Student: How does a nanobody grip a site made mostly of loops, where hydrophobic side chains sit among acidic ones and stretches of polar backbone? The target is NirD, the small subunit of nitrite reductase, from Actinomycetes.

Target sequence: MGGTVVEIASADGWTPVCRLDDLIPGRGVAALVDGAQVAVFRGLGDEVYAVGNLDPFSGAYVISRGIVGSRGGVPMVMSPMYKEAFDLRTGLCLDADDEAVALPVYQVRVQTAVAAEVG

Starting nanobody: QVQLQESGGGLVQPGGSLRLSCAASGFTVSEIYMSWVRQAPGEGREWVSSIFQIGGFSYYADSVKGRFTIARDNVKNTLYLLMDSLKSDDTAVYYCARLEPGRGRKFSWGQGTQVTVSS

Computed backbone of the complex, before any changes:
């Protein structure tokens, strides 16, 4: 099995951002995709997620430094600023009951050196 | 002082279109997470759409997806909701909402504008 690369959908196709082995459950990385800061995570079930790095509550680019976990079976990241949890699949804030607050969600794929590029 | 002033509501037939406006003062609409919510008679508030403060990311409730478009004009400091293919179920008072920065997870609201879809 060749190297395994995490890629994020971009204007010109797919942007490689890291190797899968660079993502450890509970750790995030920040990447630039089309000039936007994107936080990339590996969930507890080895799923890969990509969300915006800007925390809409604090205005700080800190989501990639958040704590990855699960809340009621929902994979989430908790922002380090005010501890809002965001669903990693949808971007929705799990703590904003009155109005929906969400992060941008990016399409991600995991590609081996010999695998097809079609996801 | 933050102020939100909705306008553009009215009576329209099913299948018709309206553009709602939310003129903002005391802050810059492109720097804040903003939403449209609606409330039909005798119902709770229902989230309709949101726009992320950077990158132009927009979110829609399933009930309006494909028919409504959230947009903003940074020169006029105004948030819009472009509503097409209106249905009687869209009848409601529509509110512009602004996420207050910080730990409170609160929104500031306008006074609302009535949309009535009736044959």
């Amino acid at each position: 099995m060749g190297g395994t690369v995490v890629e994020i959908a971009s204007a010109d196709g797919w942007t490689p951002v890291c190797r899968l082995d660079d993502l450890i459950p509970g750790r995030g990385v920040a990447a630039l995709v089309d000039g936007a800061q994107v936080a990339v995570f590996r969930g507890l079930g080895d799923e890969v997620y990509a969300v915006g790095n800007l925390d809409p509550f604090s205005g700080a680019y800190v989501i990639s430094r958040g704590i990855v976990g699960s809340r009621g079976g929902v994979p989430m990241v908790m922002s380090p600023m005010y501890k809002e949890a965001f669903d990693l699949r949808t971007g929705l804030c799990l703590d904003a009951d009155d109005e929906a607050v969400a992060l941008p969600v990016y399409q991600v794929r995991v590609q081996t050196a010999v695998a097809a590029e079609v996801g | 002082q933050v102020q939100l002033q909705e306008s553009g509501g009215g009576l329209v037939q099913p299948g018709g279109s309206l553009r709602l406006s939310c003129a903002a003062s005391g802050f810059t609409v492109s720097e804040i997470y903003m939403s449209w919510v609606r409330q039909a008679p005798g119902e709770g508030r229902e989230w309709v759409s949101s726009i992320f403060q950077i990158g132009g990311f927009s979110y829609y409730a399933d009930s309006v997806k494909g028919r409504f478009t959230i947009a903003r004009d940074n020169v006029k400091n105004t948030l819009y909701l472009l509503m097409d293919s209106l249905k009687s179920d869209d009848t409601a008072v529509y509110y512009c909402a602004r996420l207050e920065p910080g730990r409170g997870r609160k929104f500031s609201w306008g006074q609302g504008t009535q949309v009535t879809v009736s044959s």

Tutor: We can compare each mutant with the template, meaning the best design so far. All structures and binding effects here are computed estimates, not measurements. Numbering runs sequentially along each chain and follows no antibody scheme.

Student: Is there any binding benefit from p.Gln53Val, in CDR2?

Tutor: No predicted benefit, and no harm. The binder's Gln53 rests against target Leu54 and Pro56 and hydrogen-bonds to that proline's backbone. Valine makes no lasting contact, though binder Tyr59 gains a hydrogen bond to the backbone of target Ala102. The glutamine's contacts seem dispensable or compensated, and the template stays.

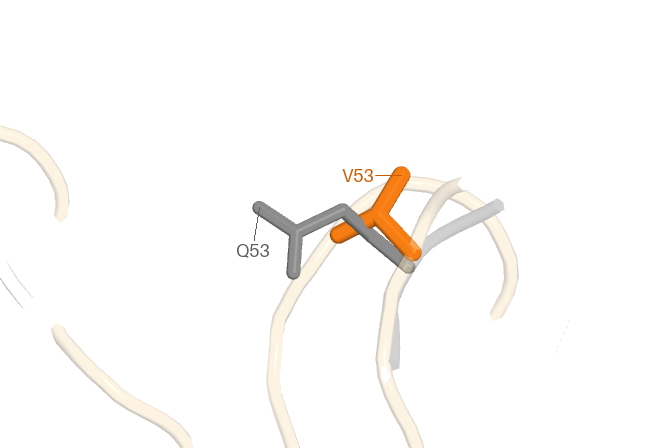
Close-up of p.Gln53Val with the old binder laid onto the new pose, old side chain gray and new orange; target residues, otherwise blue, are too distant to appear. The close-ups each come from a single predicted structure, whose polar contacts are dashed; the description keeps to bonds found in a majority of the models.

Student: Is p.Tyr33Phe, in CDR1, favourable or unfavourable for binding?

Tutor: Unfavourable, as modelled. Phenylalanine still lies against target Pro56 and Val101, but loses tyrosine's hydrogen bonds to the backbone of target Ala100 and Ala102. New contacts elsewhere, including a salt bridge from binder Arg45 to target Asp98, apparently cannot make up for the missing hydroxyl.

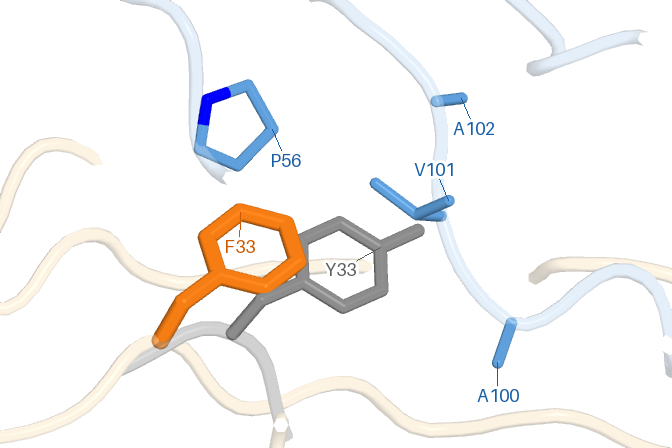
The change p.Tyr33Phe beside target Pro56, Ala100, Val101 and Ala102.

Student: Would p.Phe57Leu, in CDR2, be a step backward for this binder?

Tutor: No, a predicted step forward, and this mutant becomes the template. The binder's phenylalanine touches target Pro104 and Tyr106, while leucine keeps only the proline. Binder Tyr59 gains a hydrogen bond to the backbone of target Ala102, but that also appears in both earlier mutants, so the contacts don't clearly explain the gain.

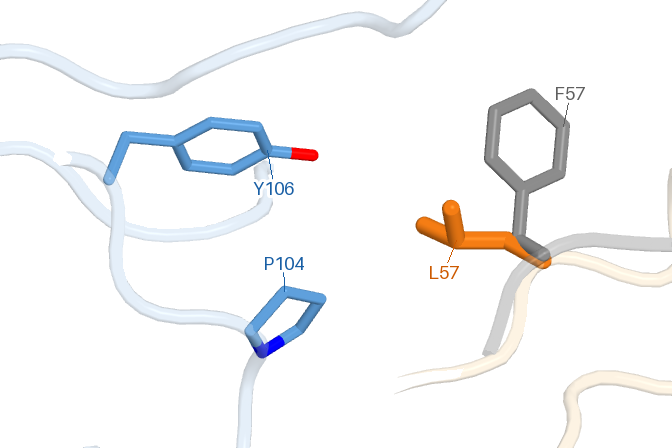
The change p.Phe57Leu near target Pro104 and Tyr106, with the old binder laid onto the new pose.

Student: I'm deciding whether to order p.Tyr59Glu, also in CDR2. Is it expected to bind better or worse than the template?

Tutor: Far worse; predicted binding drops sharply. The binder's Tyr59 lies along target Ala102, Leu103 and Pro104 and hydrogen-bonds to the alanine's backbone. Glutamate retains only the proline contact. It probably covers this nonpolar stretch poorly, and its carboxylate cannot donate a hydrogen bond.

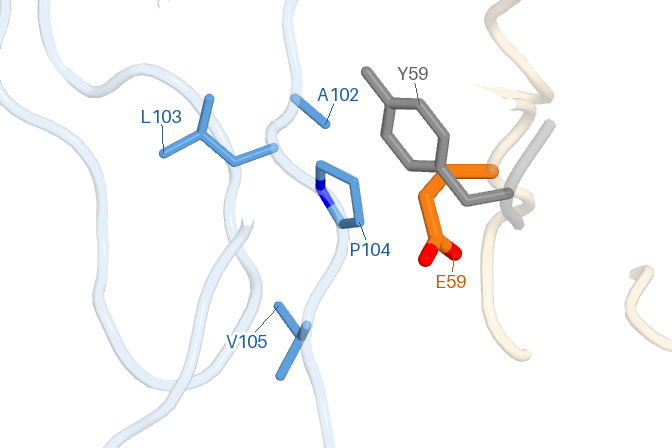
The change p.Tyr59Glu beside target Ala102, Leu103, Pro104 and Val105.

Student: Does binding gain anything from p.Arg103Tyr, in CDR3?

Tutor: Neither gain nor harm is predicted. The binder's arginine leans on target Tyr82, whereas tyrosine finds no stable partner. Binder Arg105 picks up a contact with target Glu84, and the template stays.

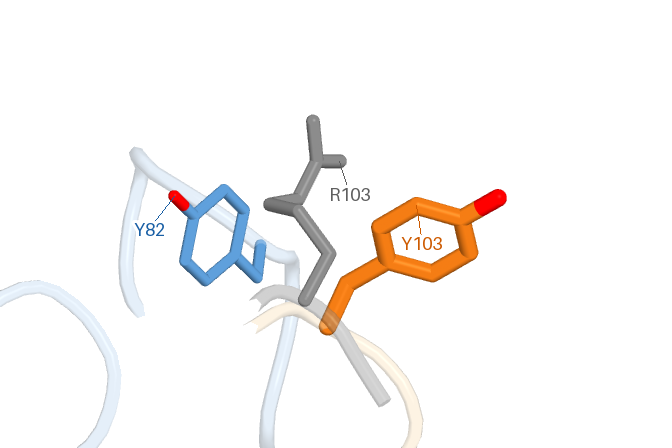
The change p.Arg103Tyr with target Tyr82.

Student: Tell me whether p.Arg103Phe is favourable or unfavourable.

Tutor: Neither; it looks neutral in the prediction. Phenylalanine preserves the contact with target Tyr82, and binder Arg105 again reaches target Glu84. Since keeping and losing the Tyr82 contact give similar results, it probably contributes little.

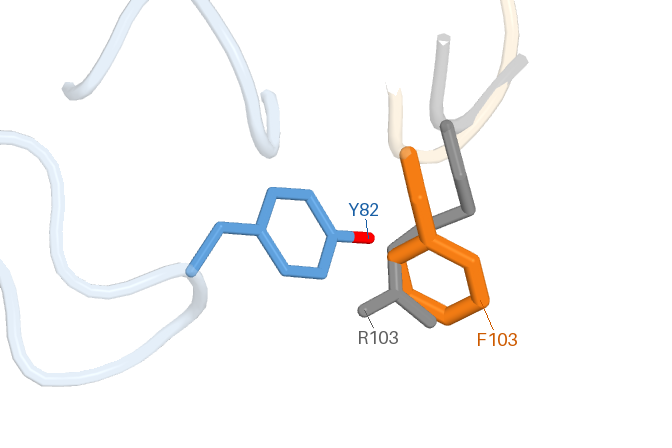
The change p.Arg103Phe with target Tyr82.

Student: Would p.Tyr33Arg set this binder back?

Tutor: Yes, expected binding worsens greatly. In the template, Tyr33 sits against target Pro56 and Val101 and hydrogen-bonds to the backbone of target Ala102. The mutant cannot be placed reliably on the target, so its contacts are unknown. A flexible, charged side chain plausibly suits this nonpolar spot badly.

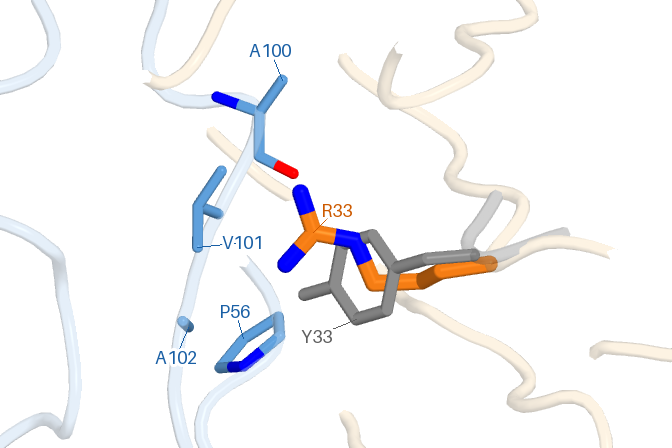
The p.Tyr33Arg mutant laid onto the earlier design's pose, with target Pro56, Ala100, Val101 and Ala102.

Student: Suppose I order p.Tyr33Met. Should I expect better or worse binding than the template's?

Tutor: Much worse, by prediction. Methionine reaches target Val101 but gives up Pro56 and the backbone hydrogen bond. Binder Ser35, Arg45 and Trp47 also lose contacts. Being hydrophobic does not seem to be enough at this position.

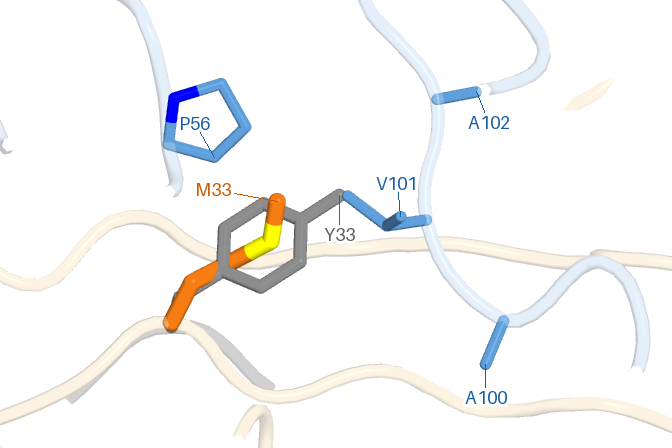
The change p.Tyr33Met beside target Pro56, Ala100, Val101 and Ala102.

Student: Any binding benefit from p.Ile54Val, in CDR2?

Tutor: No computed benefit, and no penalty. The binder's isoleucine touches target Leu54, and the shorter valine has no persistent contact. That packing appears to be worth little, and the template is unchanged.

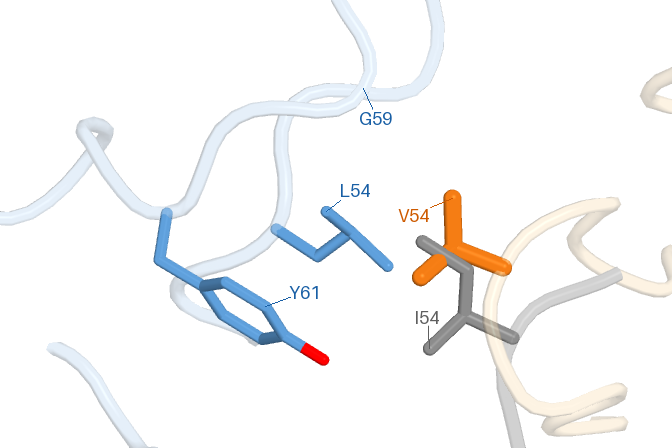
The change p.Ile54Val with target Leu54, Gly59 and Tyr61.

Student: How would you class p.Tyr33Val, favourable or unfavourable?

Tutor: Strongly unfavourable in the prediction. No trustworthy bound arrangement emerges. Valine is presumably too short to span target Pro56 and Val101 as tyrosine does, and it has no hydroxyl to offer the backbone of target Ala102.

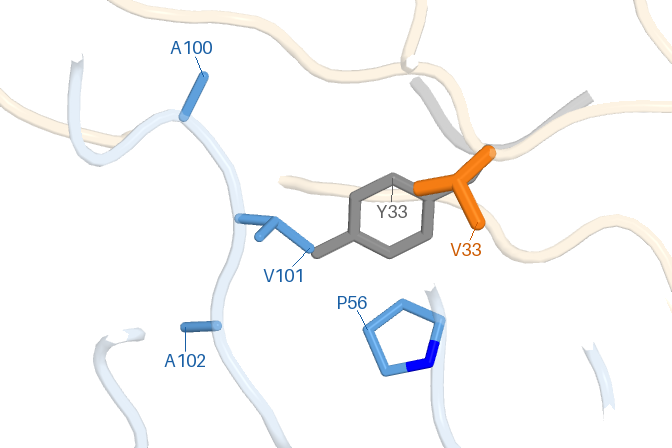
The change p.Tyr33Val with target Pro56, Ala100, Val101 and Ala102.

Student: Is p.Arg105Ser, in CDR3, a step backward?

Tutor: No, the prediction is more like standing still. Serine keeps arginine's contact with target Phe57 and adds one with target Ala96. Despite the acidic target residues nearby, a positive charge seems unnecessary here. The template keeps arginine.

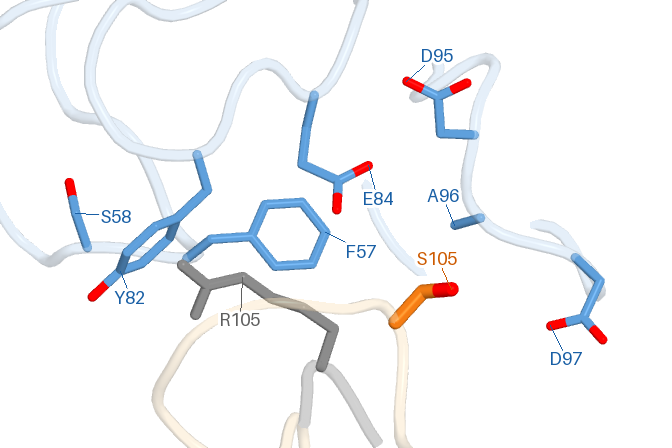
The change p.Arg105Ser with target residues including Phe57, Glu84, Asp95 and Ala96.

Student: I'm weighing an order for p.Phe107Leu, also in CDR3. Better or worse than the template?

Tutor: Better; predicted binding improves, and the change joins p.Phe57Leu in the template. The binder's Phe107 touches target Ala100 and Val101, while leucine keeps only Ala100. However, binder Leu99 now meets target Pro56 and Val101, and binder Gly102 forms a backbone-to-backbone hydrogen bond with target Phe57. The smaller side chain may let the rest of CDR3 settle closer.

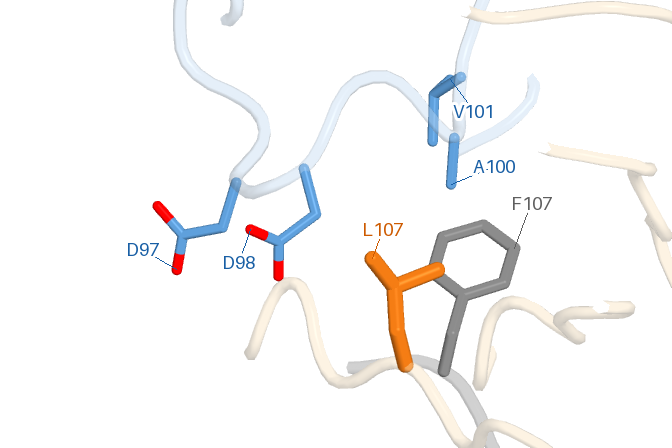
The change p.Phe107Leu beside target Asp97, Asp98, Ala100 and Val101.

Student: Does p.Ile54Gly bring any binding benefit?

Tutor: Yes, a predicted benefit, so it enters the template too. Glycine loses isoleucine's contact with target Leu54, while binder Arg105 trades a salt bridge with target Glu84 for contact with target Ala96. These contacts don't explain the gain. Since valine is neutral here, perhaps glycine allows a CDR2 backbone shape that both beta-branched residues resist.

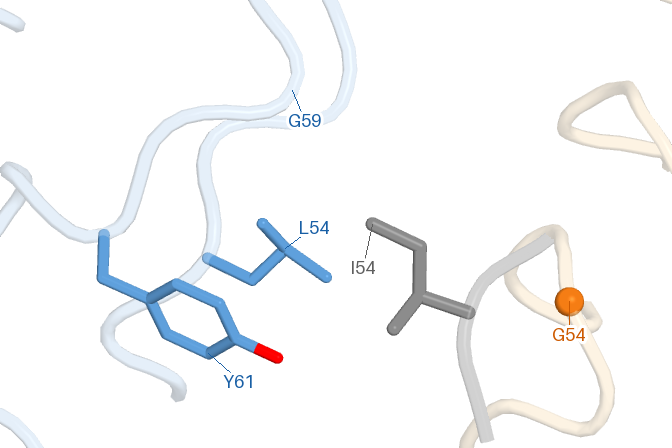
The change p.Ile54Gly with target Leu54, Gly59 and Tyr61.

Student: Is p.Ser35Val, in CDR1, favourable or unfavourable?

Tutor: Unfavourable, by a large predicted margin. The binder's serine hydrogen-bonds to the backbone of target Ala100, a residue that valine only grazes. The binder's framework residues Val37, Arg45 and Trp47 all lose contact with target Glu99. Replacing a small polar group with a branched nonpolar one may unseat this target loop.

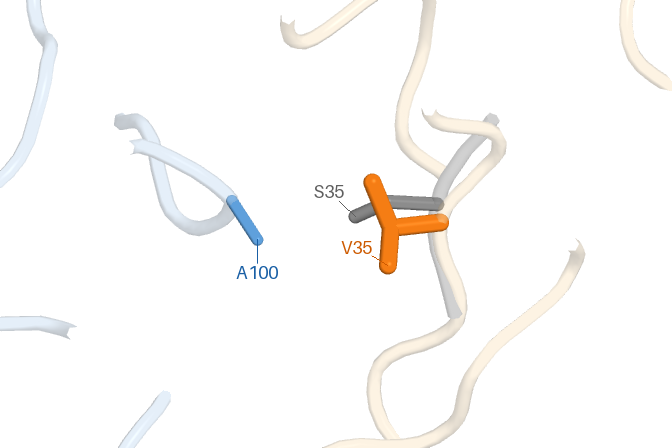
The change p.Ser35Val with target Ala100.

Student: Would the binder lose ground with p.Phe52Tyr, in CDR2?

Tutor: No, modelled binding stays about level. Either ring lies against target Leu54, Pro56 and Pro104. Tyrosine adds a hydrogen bond to the backbone of that leucine, and binder Arg105 regains its salt bridge with target Glu84. New polar contacts may merely repay the cost of displacing water. The template keeps phenylalanine.

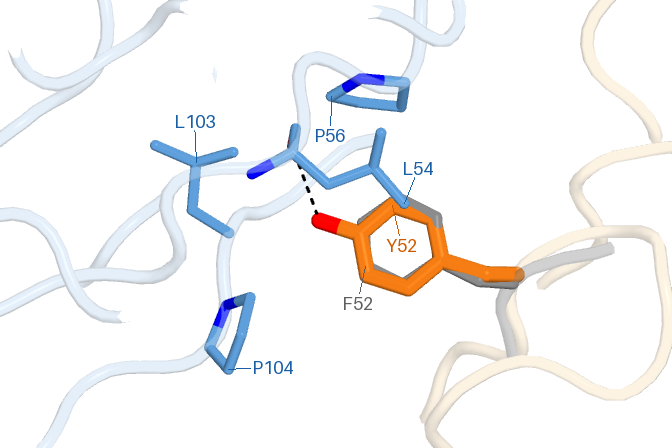
The change p.Phe52Tyr beside target Leu54, Pro56, Leu103 and Pro104.

Student: If I order p.Tyr33Ser, is it expected to bind better or worse than the template?

Tutor: Far worse, according to the prediction. Tyrosine touches target Pro56 and Val101 and bonds to the backbone of target Ala102, but the serine mutant has no dependable placement. A hydroxyl probably helps little without the ring to position it and cover the nonpolar surface.

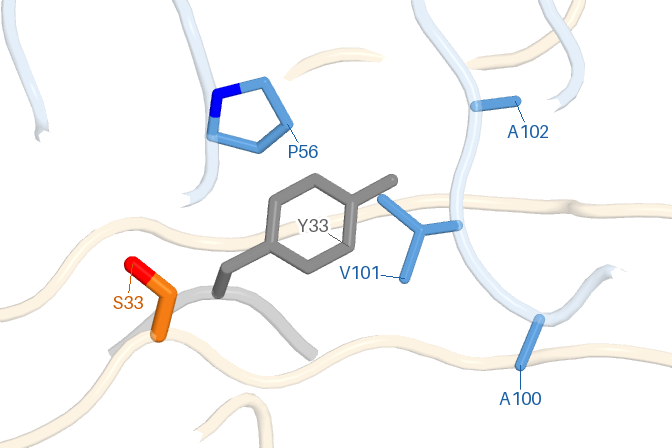
The change p.Tyr33Ser with target Pro56, Ala100, Val101 and Ala102.

Student: Which design comes out best overall?

Tutor: The one carrying p.Phe57Leu, p.Phe107Leu and p.Ile54Gly. Its predicted binding is far better than the starting nanobody's, and its interface is modelled with confidence.

Its sequence is: QVQLQESGGGLVQPGGSLRLSCAASGFTVSEIYMSWVRQAPGEGREWVSSIFQGGGLSYYADSVKGRFTIARDNVKNTLYLLMDSLKSDDTAVYYCARLEPGRGRKLSWGQGTQVTVSS

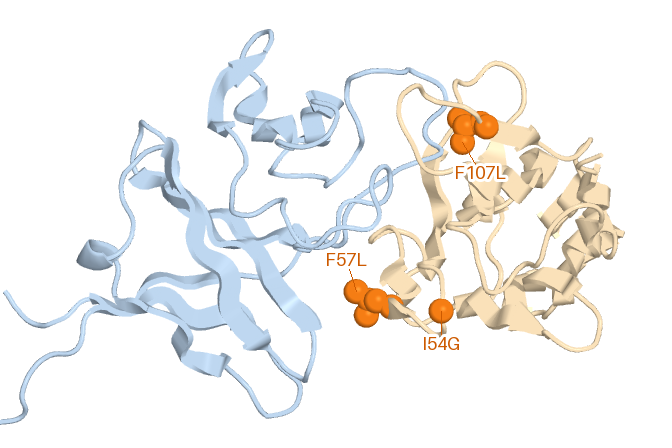
The whole final complex, with the target pale blue, the binder pale orange and side chains that differ from the start as orange spheres.

Student: So what does this target want from a binder?

Tutor: The predictions favour covering its nonpolar loop residues while hydrogen-bonding to their backbone. Binder Tyr33 is the clearest case: removing its hydroxyl hurts, and every nonaromatic replacement tried hurts greatly. Binder Tyr59 similarly combines packing with a bond to target Ala102, while the small, polar Ser35 bonds to target Ala100. Around them, binder position 52 accepts phenylalanine or tyrosine. The binder's Leu99 and framework residues Val37, Arg45, Trp47 and Trp109 also make contact, though no mutant tests them.

The predictions also favour less bulk at certain binder positions, with leucine at 57 and 107 and glycine at 54, and are indifferent to the changes tried at 53, 103 and 105. They argue against replacing Tyr33, putting glutamate at 59 or valine at 35, and assuming that an extra contact always improves predicted binding.